User: The target is glycine cleavage system H protein.

Target sequence: MEKDLKFTTSHEWVRDNGDGTVTVGISDHAQGLLGDVVFVDLPEVDDEVTTGEGFSLVESVKAASDIYSPVTGVIVEINEELEDSPELVNEEPYESGWIARIKLSDSSELESLIPSDTYLESLDEE

Starting nanobody, numbered sequentially along the chain: QVQLQESGGGLVQAGGSLRLSCAASGSIRGISRADWDRQAPGKQRELVATITSSGSTNYADSVKGRFTISRDNAKNTVYLQMNSLKPEDTAVYYCNAIIILRSGRKRYYWGQGTQVTVSS

Reply: All structures and binding effects here are computed rather than measured, so they may be mistaken.

User: The first trial is Y108A, in the binder's CDR3. What does it do?

Reply: Tyr108 rests against the target's Val76, in a strand. With alanine, the modelled interface deteriorates sharply from the starting design, which remains the reference. No reliable binding arrangement emerges, probably because a methyl group cannot cover the valine as an aromatic ring does.

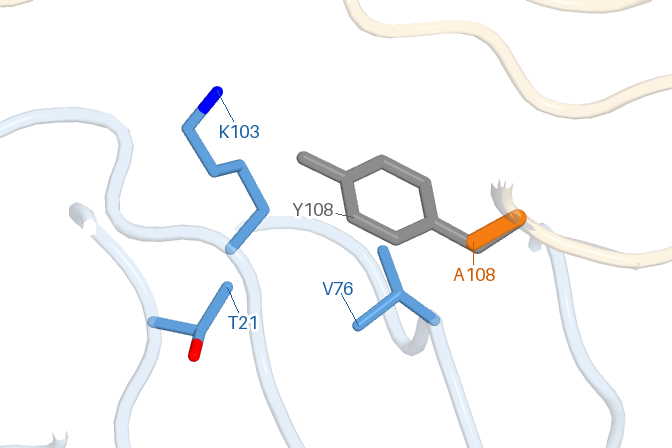
Y108A overlaid on the reference pose near target Thr21, Val76 and Lys103, with the old side chain gray, the new one orange and target residues blue. The close-ups each come from a single predicted structure, whose polar contacts are dashed; some don't hold up in repeat predictions, and the text doesn't count them.

User: What about I98T, also in CDR3?

Reply: Ile98 lies against the target's Val45 and Asp46. The modelled interface deteriorates. Threonine keeps touching Val45 and hydrogen-bonds to the backbone of Val76, but the pose shifts. The binder's Arg33 settles against Val45, Asp46 and Val76 while losing its salt bridge to Glu48, and its Ser32 loses a hydrogen bond to Asp46. The smaller, more polar side chain seems to unsettle its neighbours.

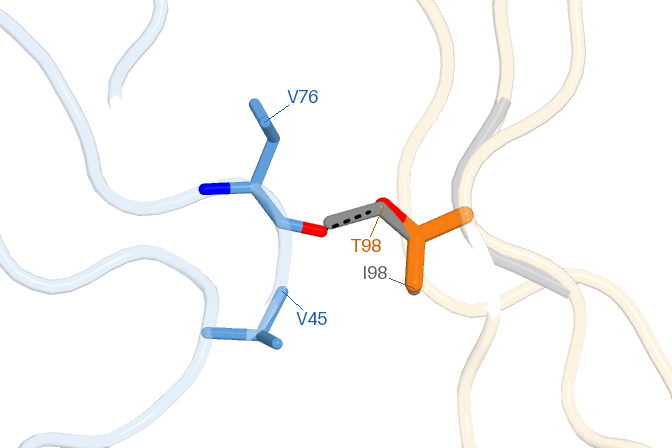
I98T near target Val45 and Val76, with the old binder overlaid on the new pose.

User: And K106T?

Reply: The binder's Lys106, in CDR3, touches the target's Val45 and Asp46 and forms a salt bridge with the latter. Here the modelled interface deteriorates. Threonine retains only the Val45 contact, which suggests that lysine's reach and positive charge matter beside the aspartate.

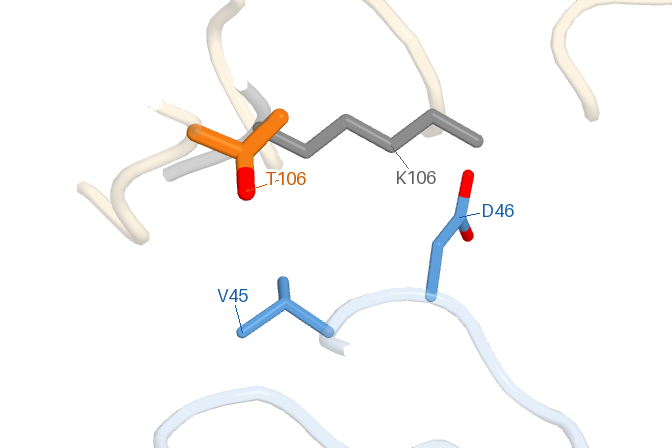
K106T with target Val45 and Asp46.

User: How does D35S in CDR1 fare?

Reply: Asp35 forms a salt bridge with the target's Lys103. The modelled interface is essentially unchanged, so the reference stays. Serine only grazes the lysine. The bridge may be dispensable because the binder's framework Asp37 also pairs with Lys103.

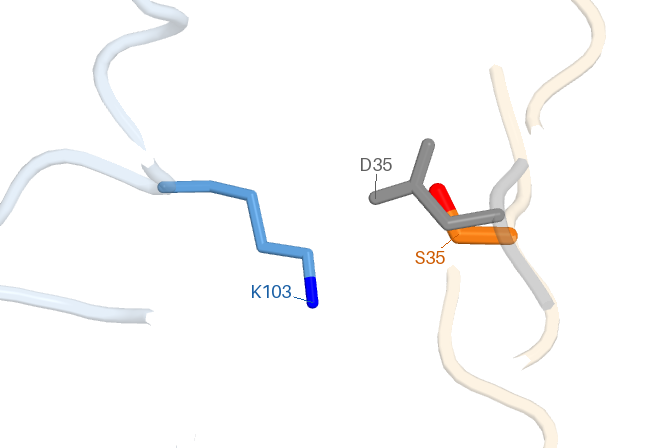
D35S with target Lys103.

User: What happens with Y108E?

Reply: This replaces the ring lying on the target's Val76 with an acid. The modelled interface deteriorates severely, and the binder finds no dependable placement. A carboxylate is costly to strip of water and is probably a poor cover for a nonpolar valine.

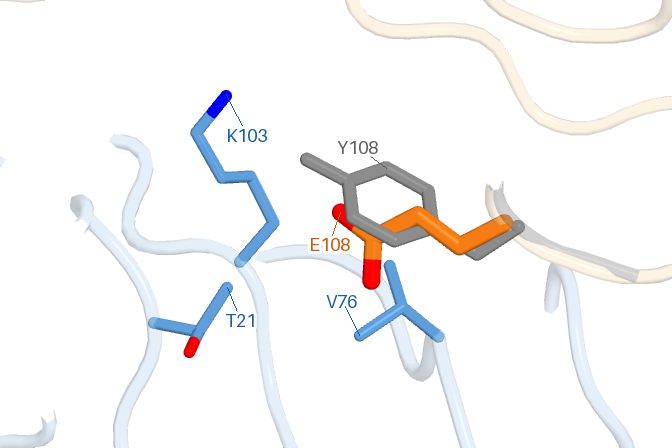
Y108E overlaid on the reference pose near target Thr21, Val76 and Lys103.

User: Next is S32N, in CDR1.

Reply: Ser32 hydrogen-bonds to the target's Asp46. With asparagine, the modelled interface deteriorates. The amide hardly reaches Asp46, and the binder's Lys106 loses its hold on that residue, salt bridge included. Framework Arg45 gains a hydrogen bond to the backbone of the target's Asp19, apparently too little to compensate. The larger side chain may disturb the arrangement around Asp46.

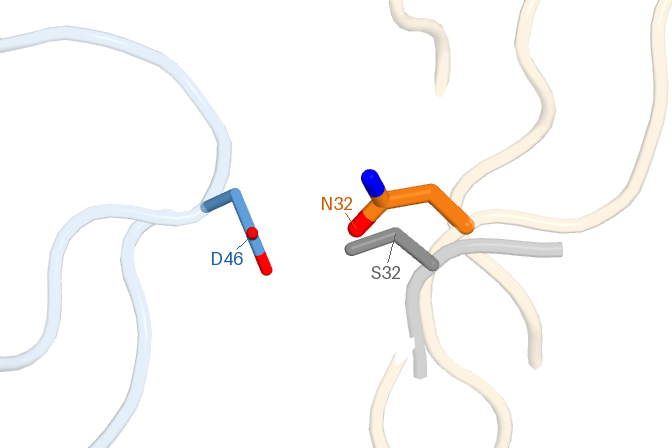
S32N with target Asp46.

User: Does I98R help?

Reply: Ile98 sits against the target's Val45 and Asp46. Arginine makes the modelled interface deteriorate drastically, leaving no trustworthy pose. Although an acid is nearby, a long charged side chain probably fits badly where a compact hydrocarbon meets the valine.

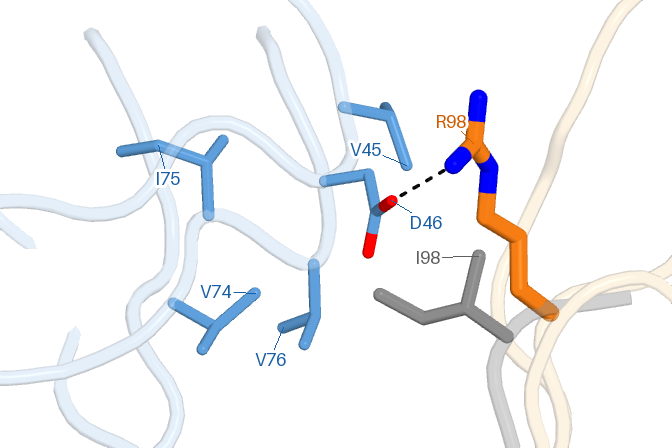
I98R with target Val45, Asp46, Val74, Ile75 and Val76.

User: What about Y108G?

Reply: This removes the side chain covering the target's Val76 altogether. The modelled interface deteriorates steeply, and the docking becomes uncertain. Like alanine and glutamate, glycine offers no broad nonpolar face, which is the likely common cause.

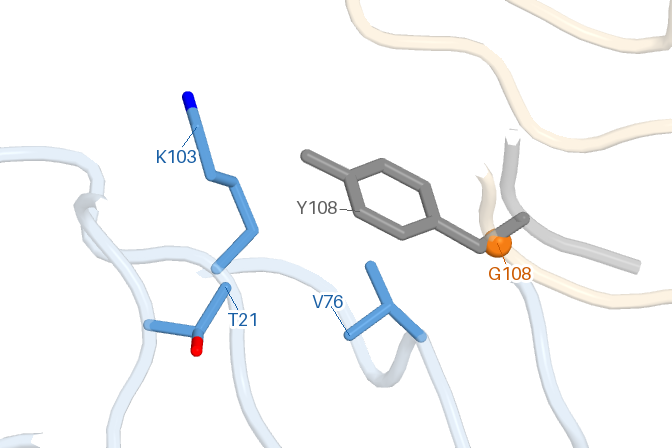
Y108G with target Thr21, Val76 and Lys103.

User: And S103G, in the binder's CDR3?

Reply: Ser103 has no persistent contact with the target. The modelled interface improves, and this variant becomes the reference. Glycine makes no lasting contact either, so contacts do not explain the gain. It may let the loop turn more comfortably, since it allows backbone angles that other residues disfavor.

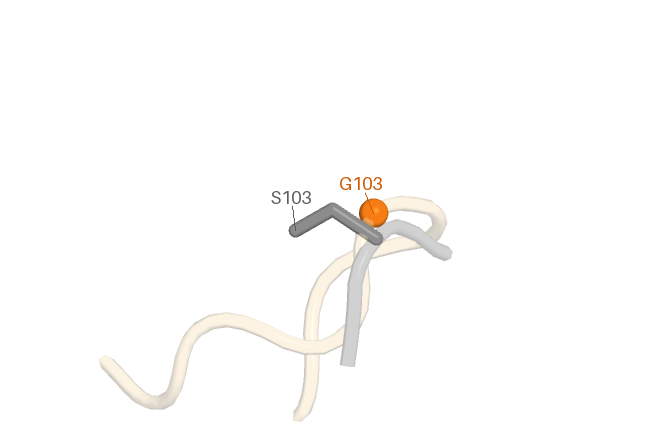
S103G, with no target residue close enough to be drawn.

User: With Gly103 carried forward, what does S54D do?

Reply: The binder's Ser54, in CDR2, makes no regular contact with the target. The modelled interface stays about the same, and serine is kept. Aspartate also fails to engage the target, so its charge probably has little to act on.

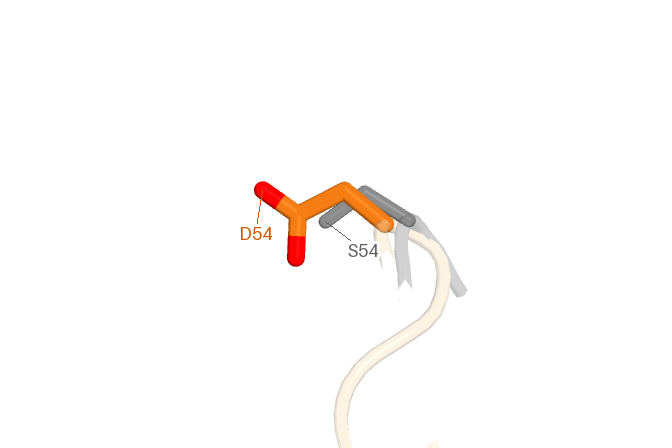
S54D, with no target residue close enough to be drawn.

User: How about D35Q?

Reply: Asp35 is salt-bridged to the target's Lys103. This time the modelled interface deteriorates greatly. Glutamine leans on the lysine without a salt bridge, and the binder's Tyr108 picks up a contact with the target's Thr21. Serine gave up the charge harmlessly in the earlier reference, so glutamine's extra length is the likelier problem.

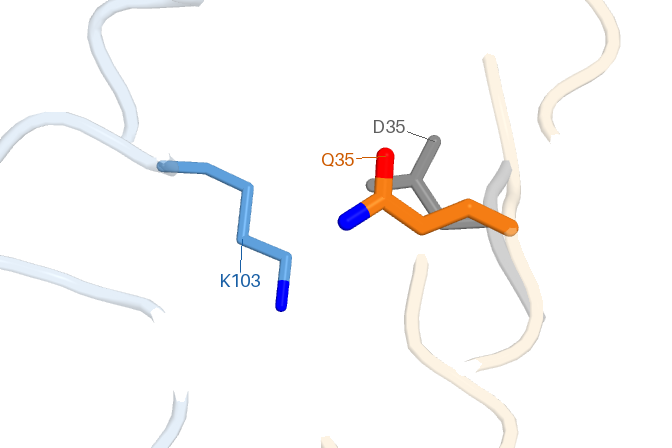
D35Q with target Lys103.

User: What follows from S32H?

Reply: Ser32 offers its hydroxyl to the target's Asp46. The modelled interface deteriorates sharply with histidine. Yet the ring still hydrogen-bonds to Asp46 and also presses against it, so the contacts do not account for the loss. Bulk may be at fault, as with asparagine.

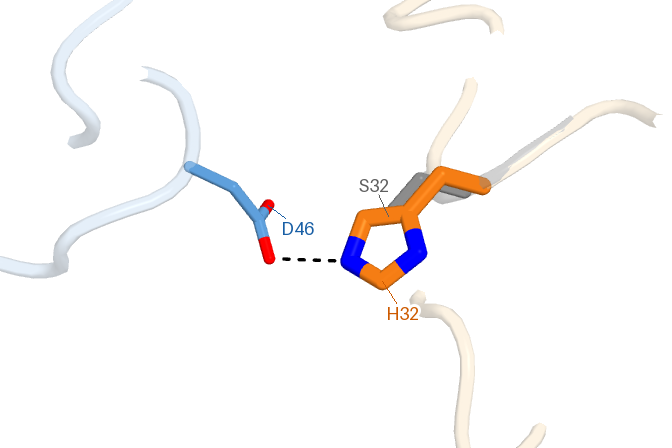
S32H with target Asp46.

User: And R107E, in CDR3?

Reply: The binder's Arg107 has no stable contact with the target. With the charge reversed, the modelled interface improves, giving a new reference with Gly103 and Glu107. Glutamate does not engage the target either, leaving the cause unclear. One possibility is that it eases repulsion within a loop rich in positive residues.

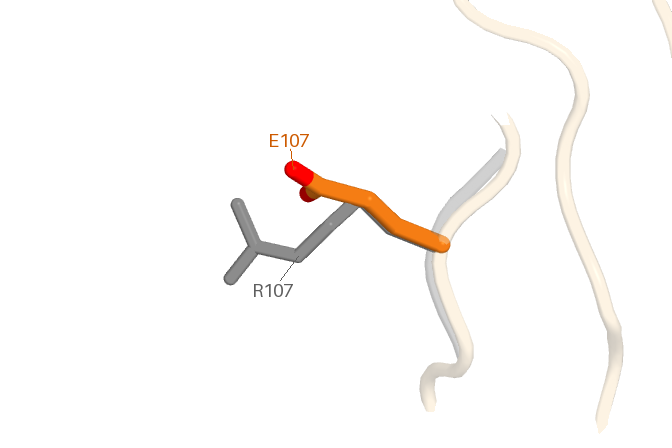
R107E, with no target residue close enough to be drawn.

User: What does R33N do in CDR1?

Reply: Arg33 forms salt bridges with the target's Asp46 and Glu48, hydrogen-bonds to the Asp46 backbone and lies against Val74. The modelled interface deteriorates heavily, and no convincing pose remains. Short, neutral asparagine presumably can neither span these residues nor complement the acids.

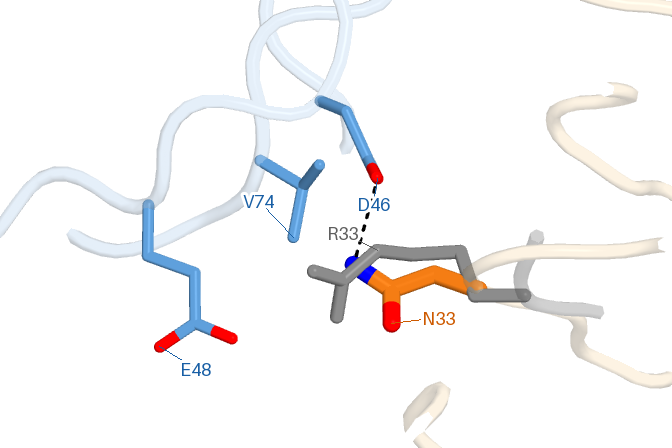
R33N with target Asp46, Glu48 and Val74.

User: How does S32R compare with the reference?

Reply: Ser32 has its hydrogen bond to the target's Asp46. The modelled interface deteriorates, even though arginine lies along Asp46 and forms a salt bridge with it. Asparagine, histidine and arginine are all larger than serine and all fare worse, suggesting that small size matters more here than charge pairing.

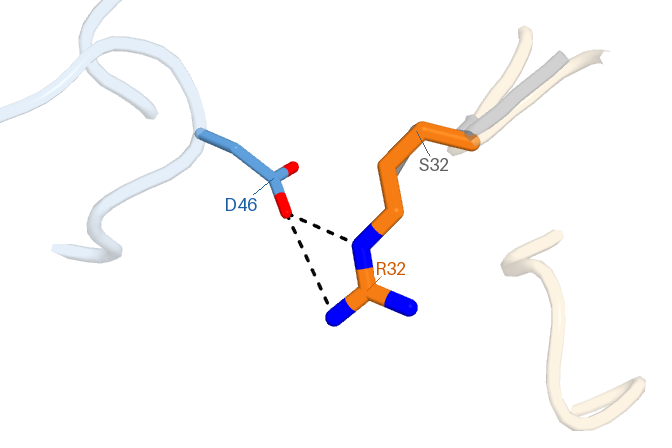
S32R with target Asp46.

User: What about I98N?

Reply: Ile98 supplies a nonpolar surface against the target's Val45 and Asp46. With asparagine the modelled interface deteriorates severely, and the binder cannot be placed reliably. Asparagine is close to isoleucine in size, so polarity is the likely trouble. Threonine, which keeps a branched shape and a methyl group, costs less than either asparagine or arginine.

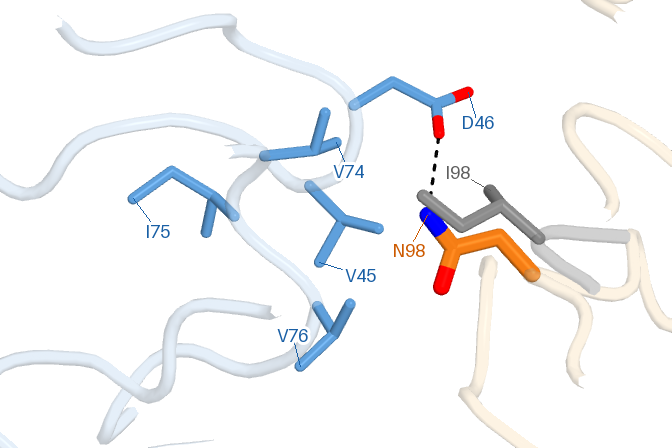
I98N with target Val45, Asp46, Val74, Ile75 and Val76.

User: And Y108F?

Reply: In the current reference, Tyr108 touches the target's Thr21 and Val76. The modelled interface improves, and this variant becomes the reference. Phenylalanine stays on Val76 and lets go of Thr21, while the binder's framework Trp110 gains contacts with the target's Asp19 and Lys103. The ring appears to be what counts, and dropping the hydroxyl may let this edge of the binder settle closer.

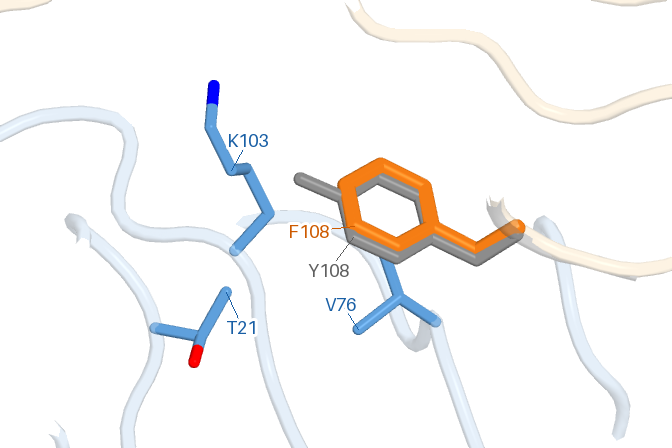
Y108F with target Thr21, Val76 and Lys103.

User: Which design is best overall?

Reply: The one carrying S103G/R107E/Y108F. Its modelled interface improves greatly over the start and is predicted with confidence.

Final sequence: QVQLQESGGGLVQAGGSLRLSCAASGSIRGISRADWDRQAPGKQRELVATITSSGSTNYADSVKGRFTISRDNAKNTVYLQMNSLKPEDTAVYYCNAIIILRGGRKEFYWGQGTQVTVSS

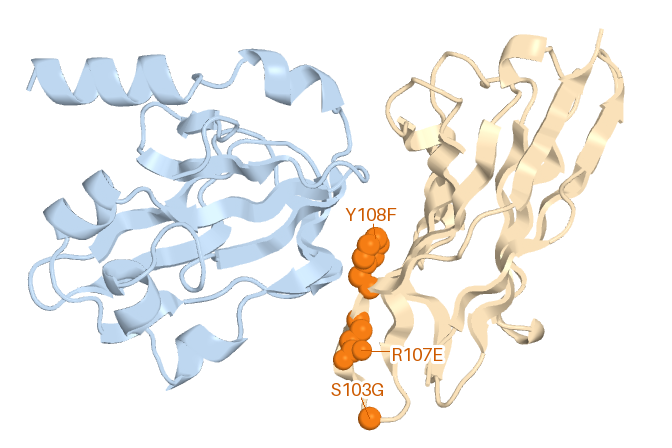
The whole final complex, with the target pale blue, the binder pale orange and the side chains that differ from the start as orange spheres.

User: What does this target want from a binder?

Reply: The predictions favor nonpolar cover for the target's valines, with positive charges reaching its nearby acids. At binder position 108 they favor an aromatic ring over Val76, preferably phenylalanine, and at 98 a hydrophobic side chain such as isoleucine against Val45. Long, positive side chains suit 33 and 106, where Arg33 pairs with the target's Asp46 and Glu48, and Lys106 with Asp46. Position 32 does best with a small hydrogen-bond donor, serine.

Facing the target's Lys103, position 35 accepts aspartate or serine. Gly103 and Glu107 in the binder's CDR3 are favored without steady target contact. The binder's Asp37 and Arg105 pair with the target's Lys103 and Glu80 respectively, and its Arg45 and Trp110 touch Asp19, but no substitution tests their importance.

The predictions argue against tiny or acidic residues at 108, polar or charged ones at 98, short neutral ones at 33 and 106, and glutamine at 35. They also disfavor larger side chains at 32, even one that adds a salt bridge.